# Mutating an antibody Fv against a Nostoc DUF433 protein

The binder covers a surface of helices and loops on a DUF433 domain-containing protein from Nostoc. One part is rich in aromatic side chains, while the neighbouring loops mix leucines with positively charged residues.

Target sequence: MDWRQYIHSDPKILLGKPTVKGTRLSVEFLLGLFAAGWTQQQVLENYPTLSSEALRAVFTFTAECMREESLYTLPLLSEAG

Starting Fv: VH: QVQLVQSGAEVKKPGSSVKVSCKASGGSFGFSEVSWVRQAPGQGLEYLGYILPYEDYSNYNEKFKGRVTITADKSTSTAYMELSSLRSEDTAVYYCARHSPTKRSTGTPRYVWGQGTMVTVSS VL: DVVMTQSPLSLPVTLGQPASISCRSSQSLLNSGGINKLNWFQQRPGQSPRRLIYKASTRDSGVPDRFSGSGSGTDFTLKISRVEAEDVGVYYCMQNFDLTDTFGQGTKLEIK

A model of the two together, with the target as the first chain:
Amino acid sequence: MDWRQYIHSDPKILLGKPTVKGTRLSVEFLLGLFAAGWTQQQVLENYPTLSSEALRAVFTFTAECMREESLYTLPLLSEAG
Amino acid sequence: QVQLVQSGAEVKKPGSSVKVSCKASGGSFGFSEVSWVRQAPGQGLEYLGYILPYEDYSNYNEKFKGRVTITADKSTSTAYMELSSLRSEDTAVYYCARHSPTKRSTGTPRYVWGQGTMVTVSS
Amino acid sequence: DVVMTQSPLSLPVTLGQPASISCRSSQSLLNSGGINKLNWFQQRPGQSPRRLIYKASTRDSGVPDRFSGSGSGTDFTLKISRVEAEDVGVYYCMQNFDLTDTFGQGTKLEIK
Repeated sequence: MDWRQYIHSDPKILLGKPTVKGTRLSVEFLLGLFAAGWTQQQVLENYPTLSSEALRAVFTFTAECMREESLYTLPLLSEAG
Repeated sequence: QVQLVQSGAEVKKPGSSVKVSCKASGGSFGFSEVSWVRQAPGQGLEYLGYILPYEDYSNYNEKFKGRVTITADKSTSTAYMELSSLRSEDTAVYYCARHSPTKRSTGTPRYVWGQGTMVTVSS
Repeated sequence: DVVMTQSPLSLPVTLGQPASISCRSSQSLLNSGGINKLNWFQQRPGQSPRRLIYKASTRDSGVPDRFSGSGSGTDFTLKISRVEAEDVGVYYCMQNFDLTDTFGQGTKLEIK
């Protein structure tokens, strides 16, 4: 899925943190809810401007960010050892 | 049950500052949005700004930027609004209001107001 | 800032009769998800405001069904099908579409 349809950065919103378009909800905030044990249904009920597609985009975006960070750190540490 | 309890009334002199507290109970304070709104005697509602405690991020109505500071203490579930360089025009009831998310499967987010804090600015 | 304009500003109503309050915004409040970011609040004399309606037409918990909201985009209406004595107070619309929430001027509902 193309997360760029749902997630953007606007310097006027949360100092440019990644947020869901049309909301003041950051990717970081939404991940925080899931980390605290909230279900997708609970999140959508509390934030009805969100769609299941937007939440899926949050995870797709985050997974891409984590993949790039992992790739850069692991090979160098292994060679140093 | 979500509740907001504000600090007591204050009488201030022009040029001084006031700090109003807003203690939250019920719901998840960390994931809330807390807004501050004032109402001058006989007047309508005027928005001051908000804080997102999880983000540690505040945003202010431009009219008050430079004079208003909104903070939160997650450990005590308390939001604060401080207004500096007080003038007689700042005499108003100051309200906190909170969007309070809930884990109840059928619950709608609650938008709850505190009881208000009268701030009187007089010479 | 989004300017919110209410009419009328004063609304005397006979008990048991309907009441209607209009709210217009200077720009559309319809977000990309199809949600109108328009709220209605009631402030009874001497009390804090309470939310009646959000998303333009959804009643908040515990709000009697004689209150209804309608409208989309820039034009919104709050209706009370049959006014009761406890409905006296000031009614505000509020937009939460923009970064800075803004309120209408208020409509004072009184019993004739």

All structures and binding effects described here are inferred by computation, not observed. Numbering runs sequentially along each chain rather than by an antibody scheme. Binder residues are labelled heavy or light, and residues without either label belong to the target. Each trial is compared with the working design, the best one so far.

## Trial 1: heavy K103Y and P109N

Introduced into the binder, heavy K103Y and P109N give a predicted affinity that is severely compromised. In the starting design, heavy K103 in CDR-H3 lies against target W38 and Q42 and hydrogen-bonds to the A36 backbone, while heavy P109 has no lasting contact. The variant cannot be placed reliably. Losing the slender lysine is a plausible cause, though replacing proline could also loosen the loop.

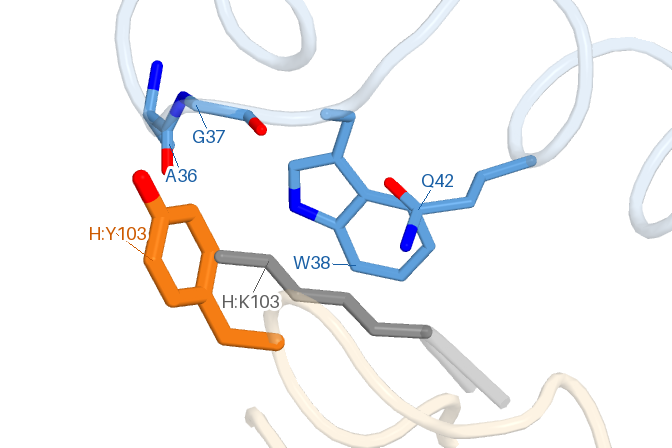
Heavy K103Y laid onto the earlier pose near target A36, G37, W38 and Q42, with the old side chain gray, the new one orange and the target's residues blue. These views use one predicted model apiece and draw its polar contacts as dashes; some don't hold up in repeat predictions, and the text doesn't count them.

## Trial 2: heavy F31L and E55R

With heavy F31L and E55R applied, binding is predicted to be greatly reduced. Heavy F31 normally covers target F29, G32, L33 and A36, and heavy E55 forms a salt bridge with K17. No dependable binding arrangement emerges for the variant. Arginine may repel K17 and leucine offers less surface, but the effects cannot be separated.

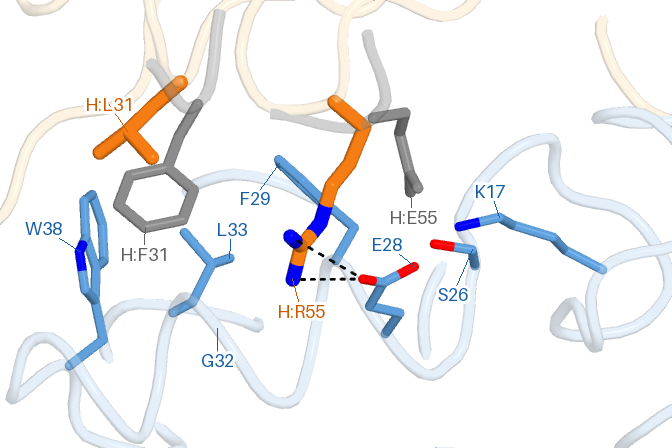
Heavy F31L and E55R near target K17, S26, E28, F29 and L33.

## Trial 3: heavy F31Y and light N31Q

Summary for heavy F31Y with light N31Q: a predicted improvement. Heavy Y31 keeps target F29 and L33, trades G32 and A36 for W38, and adds a backbone hydrogen bond with Y47. The longer light Q31 rests on G22, which asparagine only grazes. Light K37 also gains a hydrogen bond to the G22 backbone, while heavy Y54 leaves E28. Either mutation could be responsible, and both enter the working design.

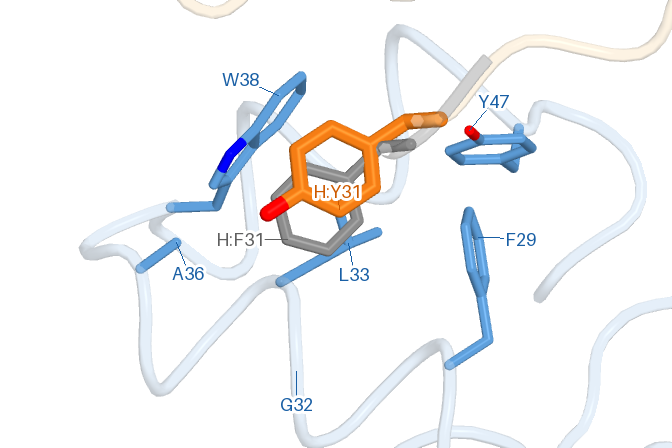
Heavy F31Y among target F29, G32, L33, A36, W38 and Y47.

## Trial 4: heavy Y57F and light L99W

Per the model, heavy Y57F with light L99W probably does not alter affinity. Heavy F57 still covers target L14 and L15, suggesting that the ring matters more than the hydroxyl. Light W99 stays against K12 and adds a backbone hydrogen bond with R24, without net benefit. Neither is kept.

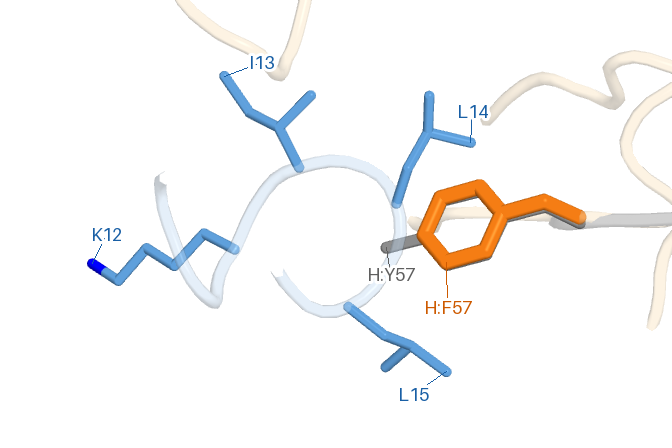
Heavy Y57F beside target K12, I13, L14 and L15.

## Trial 5: heavy P101M

Computed affinity following heavy P101M turns out much lower. Methionine meets the same target residues as proline, W38, N46 and Y47, so the contacts do not explain the drop. Proline's rigidity may hold CDR-H3 in shape, and it stays.

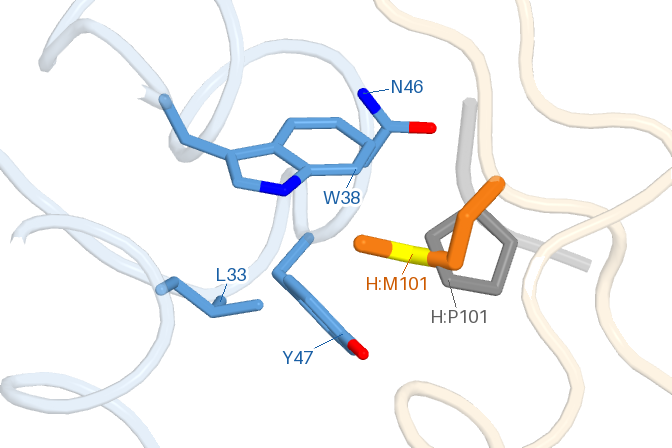
Heavy P101M near target L33, W38, N46 and Y47.

## Trial 6: heavy E33D and H99T

If heavy E33D and H99T were made, binding would probably be about the same. The shorter heavy D33 preserves the salt bridge with target R24, while heavy T99 gives up histidine's contacts with N46 and Y47. Gains elsewhere, including heavy Y57 against K12 and I13, may compensate. The working design stands.

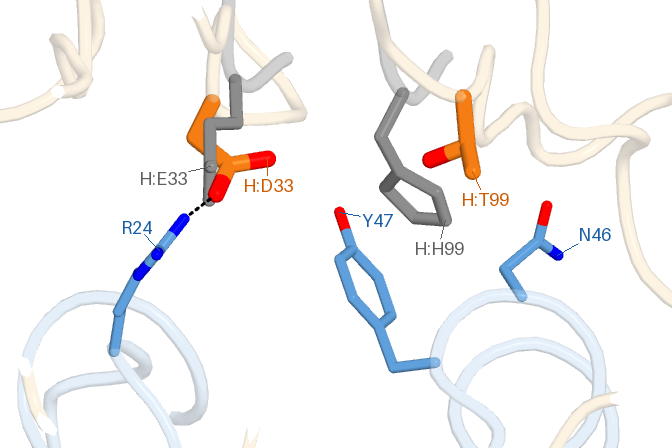
Heavy E33D and H99T with target R24, N46 and Y47.

## Trial 7: heavy Y50E

Introduced into the binder, heavy Y50E gives a modelled affinity that is compromised. A salt bridge replaces the ring's packing against target R24, and nearby contacts with L15 and K12 shift. R24 already has acidic partners in heavy E33 and light D101, so another acid probably offers less than an aromatic face. Tyrosine is retained.

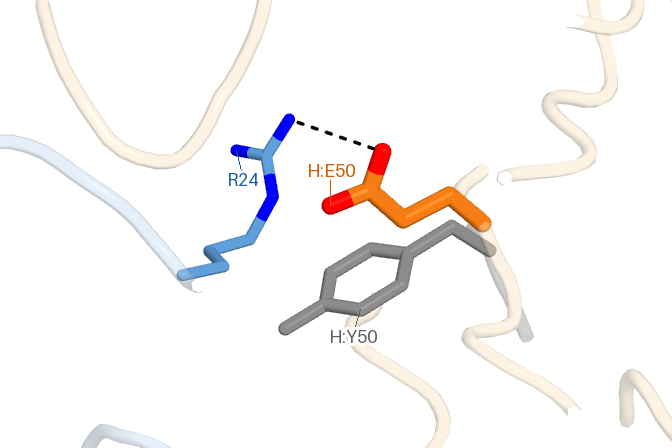
Heavy Y50E next to target R24.

## Trial 8: heavy T102L

With heavy T102L applied, binding is expected to be maintained. This position bonds to target N46 through the backbone, which leucine does as well as threonine. Heavy Y31 loses its bond with Y47 at no evident cost. The mutation is not adopted.

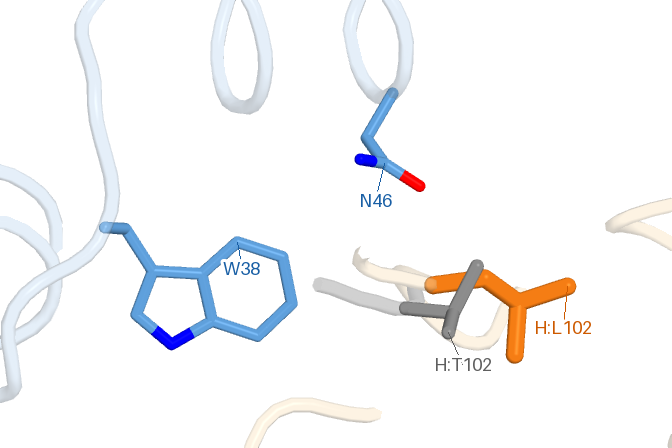
Heavy T102L near target W38 and N46.

## Trial 9: light K55Y

Summary for light K55Y: a neutral change in predicted binding. Lysine's hydrogen bond to the backbone of target P48 gives way to a ring lying against that proline. This packing may offset hydrogen bonds lost elsewhere, to G22, N46 and Y47. The working design keeps lysine.

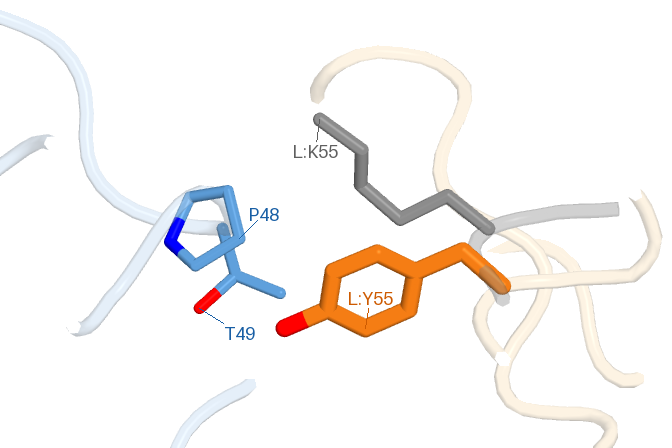
Light K55Y beside target P48 and T49.

## Trial 10: heavy E55Q and P109Q

Per the model, heavy E55Q with P109Q probably lowers affinity sharply. Heavy Q55 retains target L14 and the hydrogen bond to S26, but loses the K17 salt bridge. Heavy Q109 abandons proline's contacts with E45 and N46. Either loss may outweigh any relief from removing a negative charge near target E28. Both mutations are dropped.

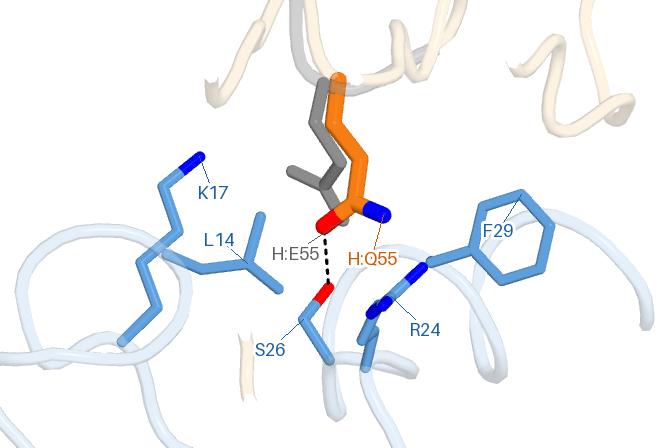
Heavy E55Q among target L14, K17, R24, S26 and F29.

## Trial 11: heavy H99E and light Q31N

Predicted affinity following heavy H99E and light Q31N turns out lower. Heavy E99 loses target N46 and Y47, and the reverted light N31 only brushes G22 and T49. Threonine gives up the same histidine contacts in trial 6 without net harm, so the new charge or the reversion may matter more. Neither is carried forward.

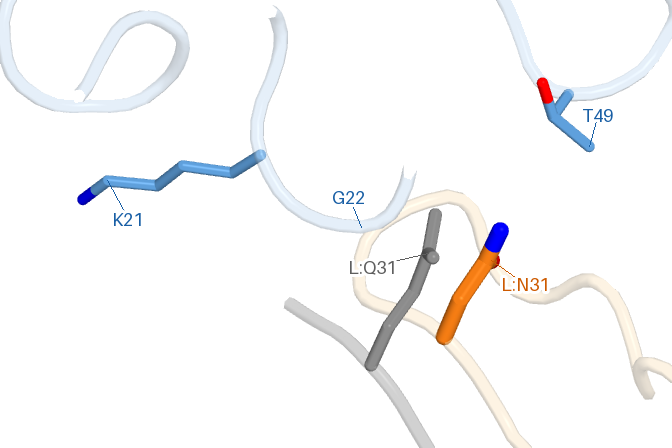
Light Q31N near target K21, G22 and T49.

## Trial 12: heavy Y50Q

If heavy Y50Q were made, binding would be expected to suffer badly. Glutamine scarcely reaches target R24, and the salt bridge from heavy E33 disappears too. Together with trial 7, this suggests that the tyrosine ring both supports the arginine and helps organize its surroundings. Tyrosine again stays.

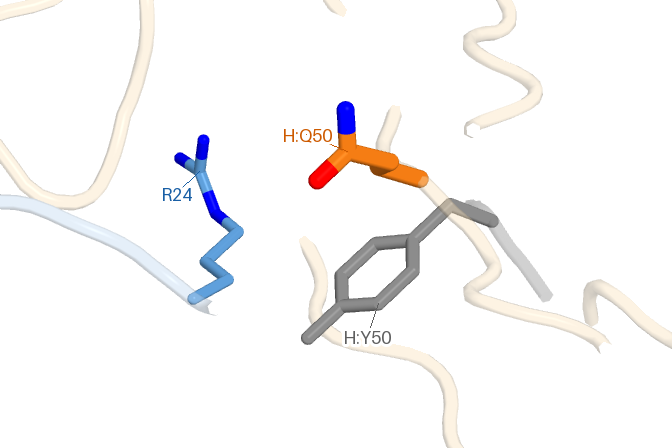
Heavy Y50Q next to target R24.

## Trial 13: heavy E55K and Y57F

Introduced into the binder, heavy E55K and Y57F give a computed affinity that is far weaker. The model finds no trustworthy placement, and the pair is discarded. Since heavy Y57F is tolerated in trial 4, suspicion falls on the lysine, which puts a positive charge where glutamate pairs with target K17.

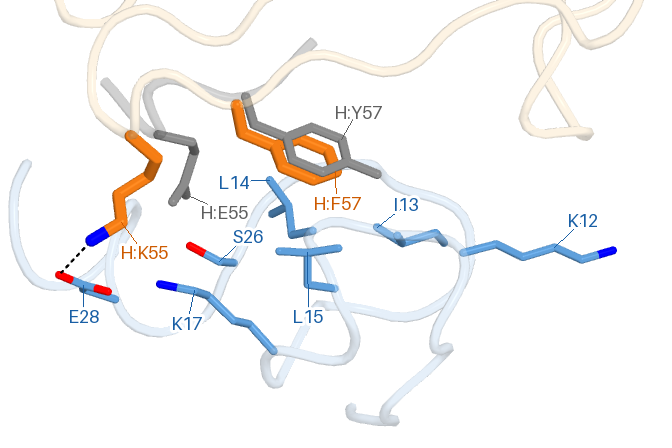
Heavy E55K and Y57F near target L14, L15, K17, S26 and E28.

## Trial 14: light L99Y

With light L99Y applied, binding is predicted to be enhanced. Leucine at this CDR-L3 position touches only target K12, whereas tyrosine also lies against D10 and I13 and hydrogen-bonds to D10. Tryptophan brings no gain in trial 4, so a ring with a polar tip may suit this loop better than bulk alone. Light Y99 joins the working design.

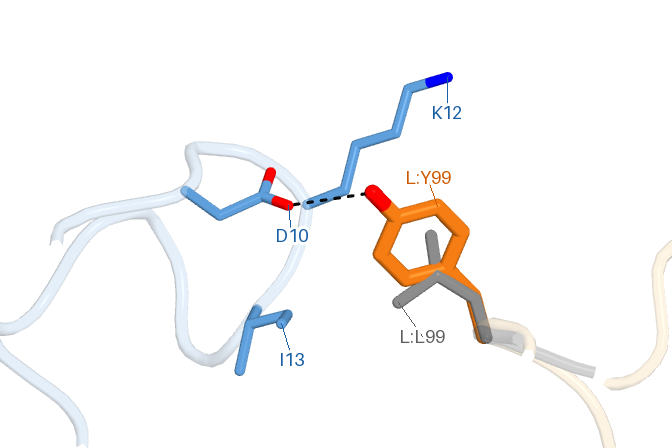
Light L99Y beside target D10, K12 and I13.

## Trial 15: heavy S28D and T102N

Summary for heavy S28D with T102N: a computed improvement. Heavy D28 only skims target W38, where serine has no stable contact, and heavy N102 keeps the backbone bond with N46. Elsewhere, heavy L52 gains L14 and heavy P101 loses W38. These small shifts do not clearly explain the gain. Both mutations are carried forward.

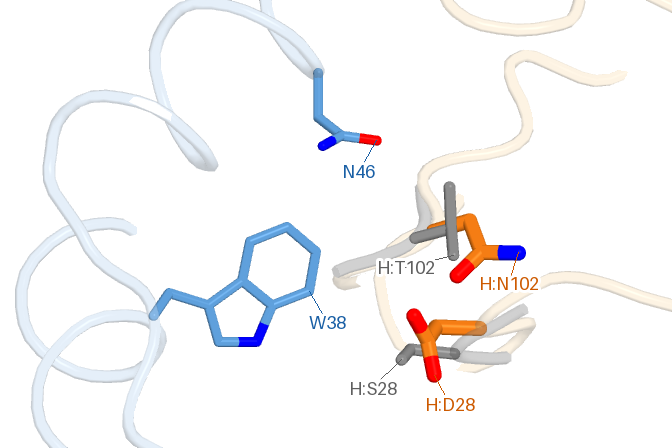
Heavy S28D and T102N with target W38 and N46.

## Trial 16: light K37L

Per the model, light K37L probably leaves affinity unaltered. Leucine cannot make lysine's hydrogen bond to the backbone of target G22, but it sits against G22 and keeps T49. The exchange appears even, and lysine remains.

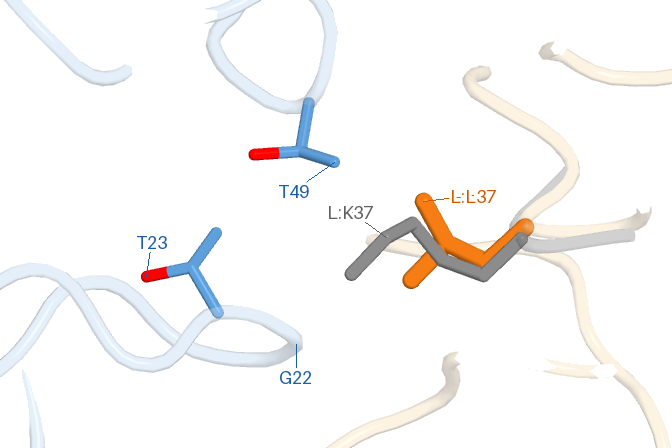
Light K37L near target G22, T23 and T49.

## Trial 17: heavy R110L and light G33N

Modelled affinity following heavy R110L and light G33N turns out lower. Neither residue at heavy 110 holds the target, and light 33 merely swaps a glancing contact with Y6 for one with T49. The contacts offer no explanation, though either loop's shape could be affected. The pair is set aside.

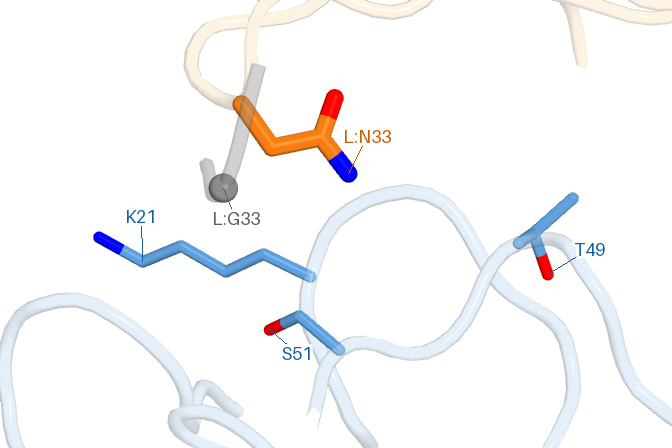
Light G33N near target K21, T49 and S51.

## Trial 18: heavy R110L and light S32I

If heavy R110L and light S32I were made, binding would be expected to weaken. Light I32 lies against target Q5 and Y6 but lacks serine's hydrogen bond to the Q5 backbone. That loss may matter, although heavy R110L, shared with trial 17, could be acting indirectly in both. Neither is kept.

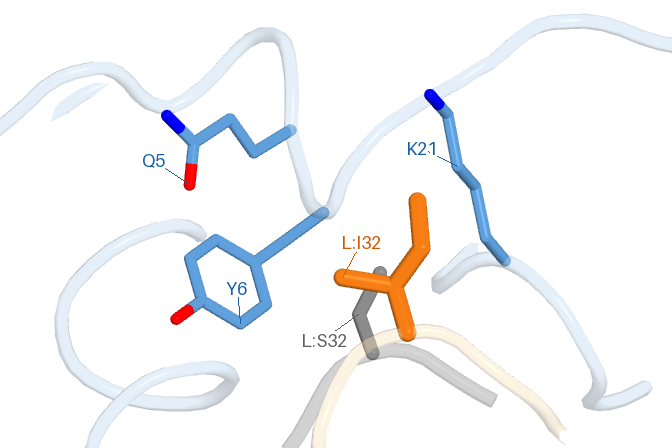
Light S32I beside target Q5, Y6 and K21.

## The resulting design

The best design comes from trial 15 and carries heavy S28D, F31Y and T102N with light N31Q and L99Y. Its predicted binding is far better than that of the start, and its interface is modelled with confidence.

Final Fv: VH: QVQLVQSGAEVKKPGSSVKVSCKASGGDFGYSEVSWVRQAPGQGLEYLGYILPYEDYSNYNEKFKGRVTITADKSTSTAYMELSSLRSEDTAVYYCARHSPNKRSTGTPRYVWGQGTMVTVSS VL: DVVMTQSPLSLPVTLGQPASISCRSSQSLLQSGGINKLNWFQQRPGQSPRRLIYKASTRDSGVPDRFSGSGSGTDFTLKISRVEAEDVGVYYCMQNFDYTDTFGQGTKLEIK

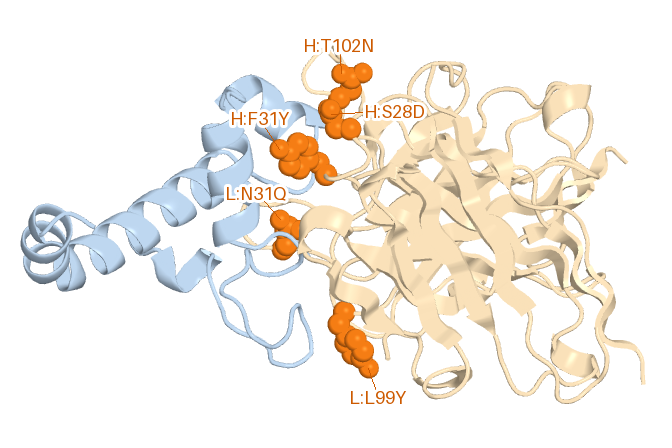
The whole final complex, with the target pale blue, the binder pale orange and side chains that differ from the start as orange spheres.

## What this target wants from a binder

On the target's basic loops, the predictions favor acids flanked by aromatic rings. Target R24 takes salt bridges from heavy 33, where either acid appears acceptable, and from light D101, with heavy Y50 packed alongside. Target K17 pairs with heavy E55, and every variant lacking that glutamate fares far worse, though each carries another mutation. A ring at heavy 57 covers L14 and L15. Tyrosine is favored at light 99 against K12 and I13, although its bond to D10 does not persist in the final model.

Across the aromatic patch and its rim, the favored design places heavy Y31 on F29, L33 and W38, heavy P101 on N46 and Y47, and heavy K103 on W38 and Q42. Heavy Y31 and light Q31 are supported only as a pair, as are heavy D28 and N102. Heavy 102, light 37 and light 55 tolerate the more hydrophobic residues tried.

The predictions argue against a non-aromatic polar residue at heavy 50, a flexible replacement for heavy P101, and a neutral or positive residue at heavy 55. More tentatively, because the evidence comes from paired mutations, they favor keeping heavy K103, P109 and R110 and the small light S32 and G33.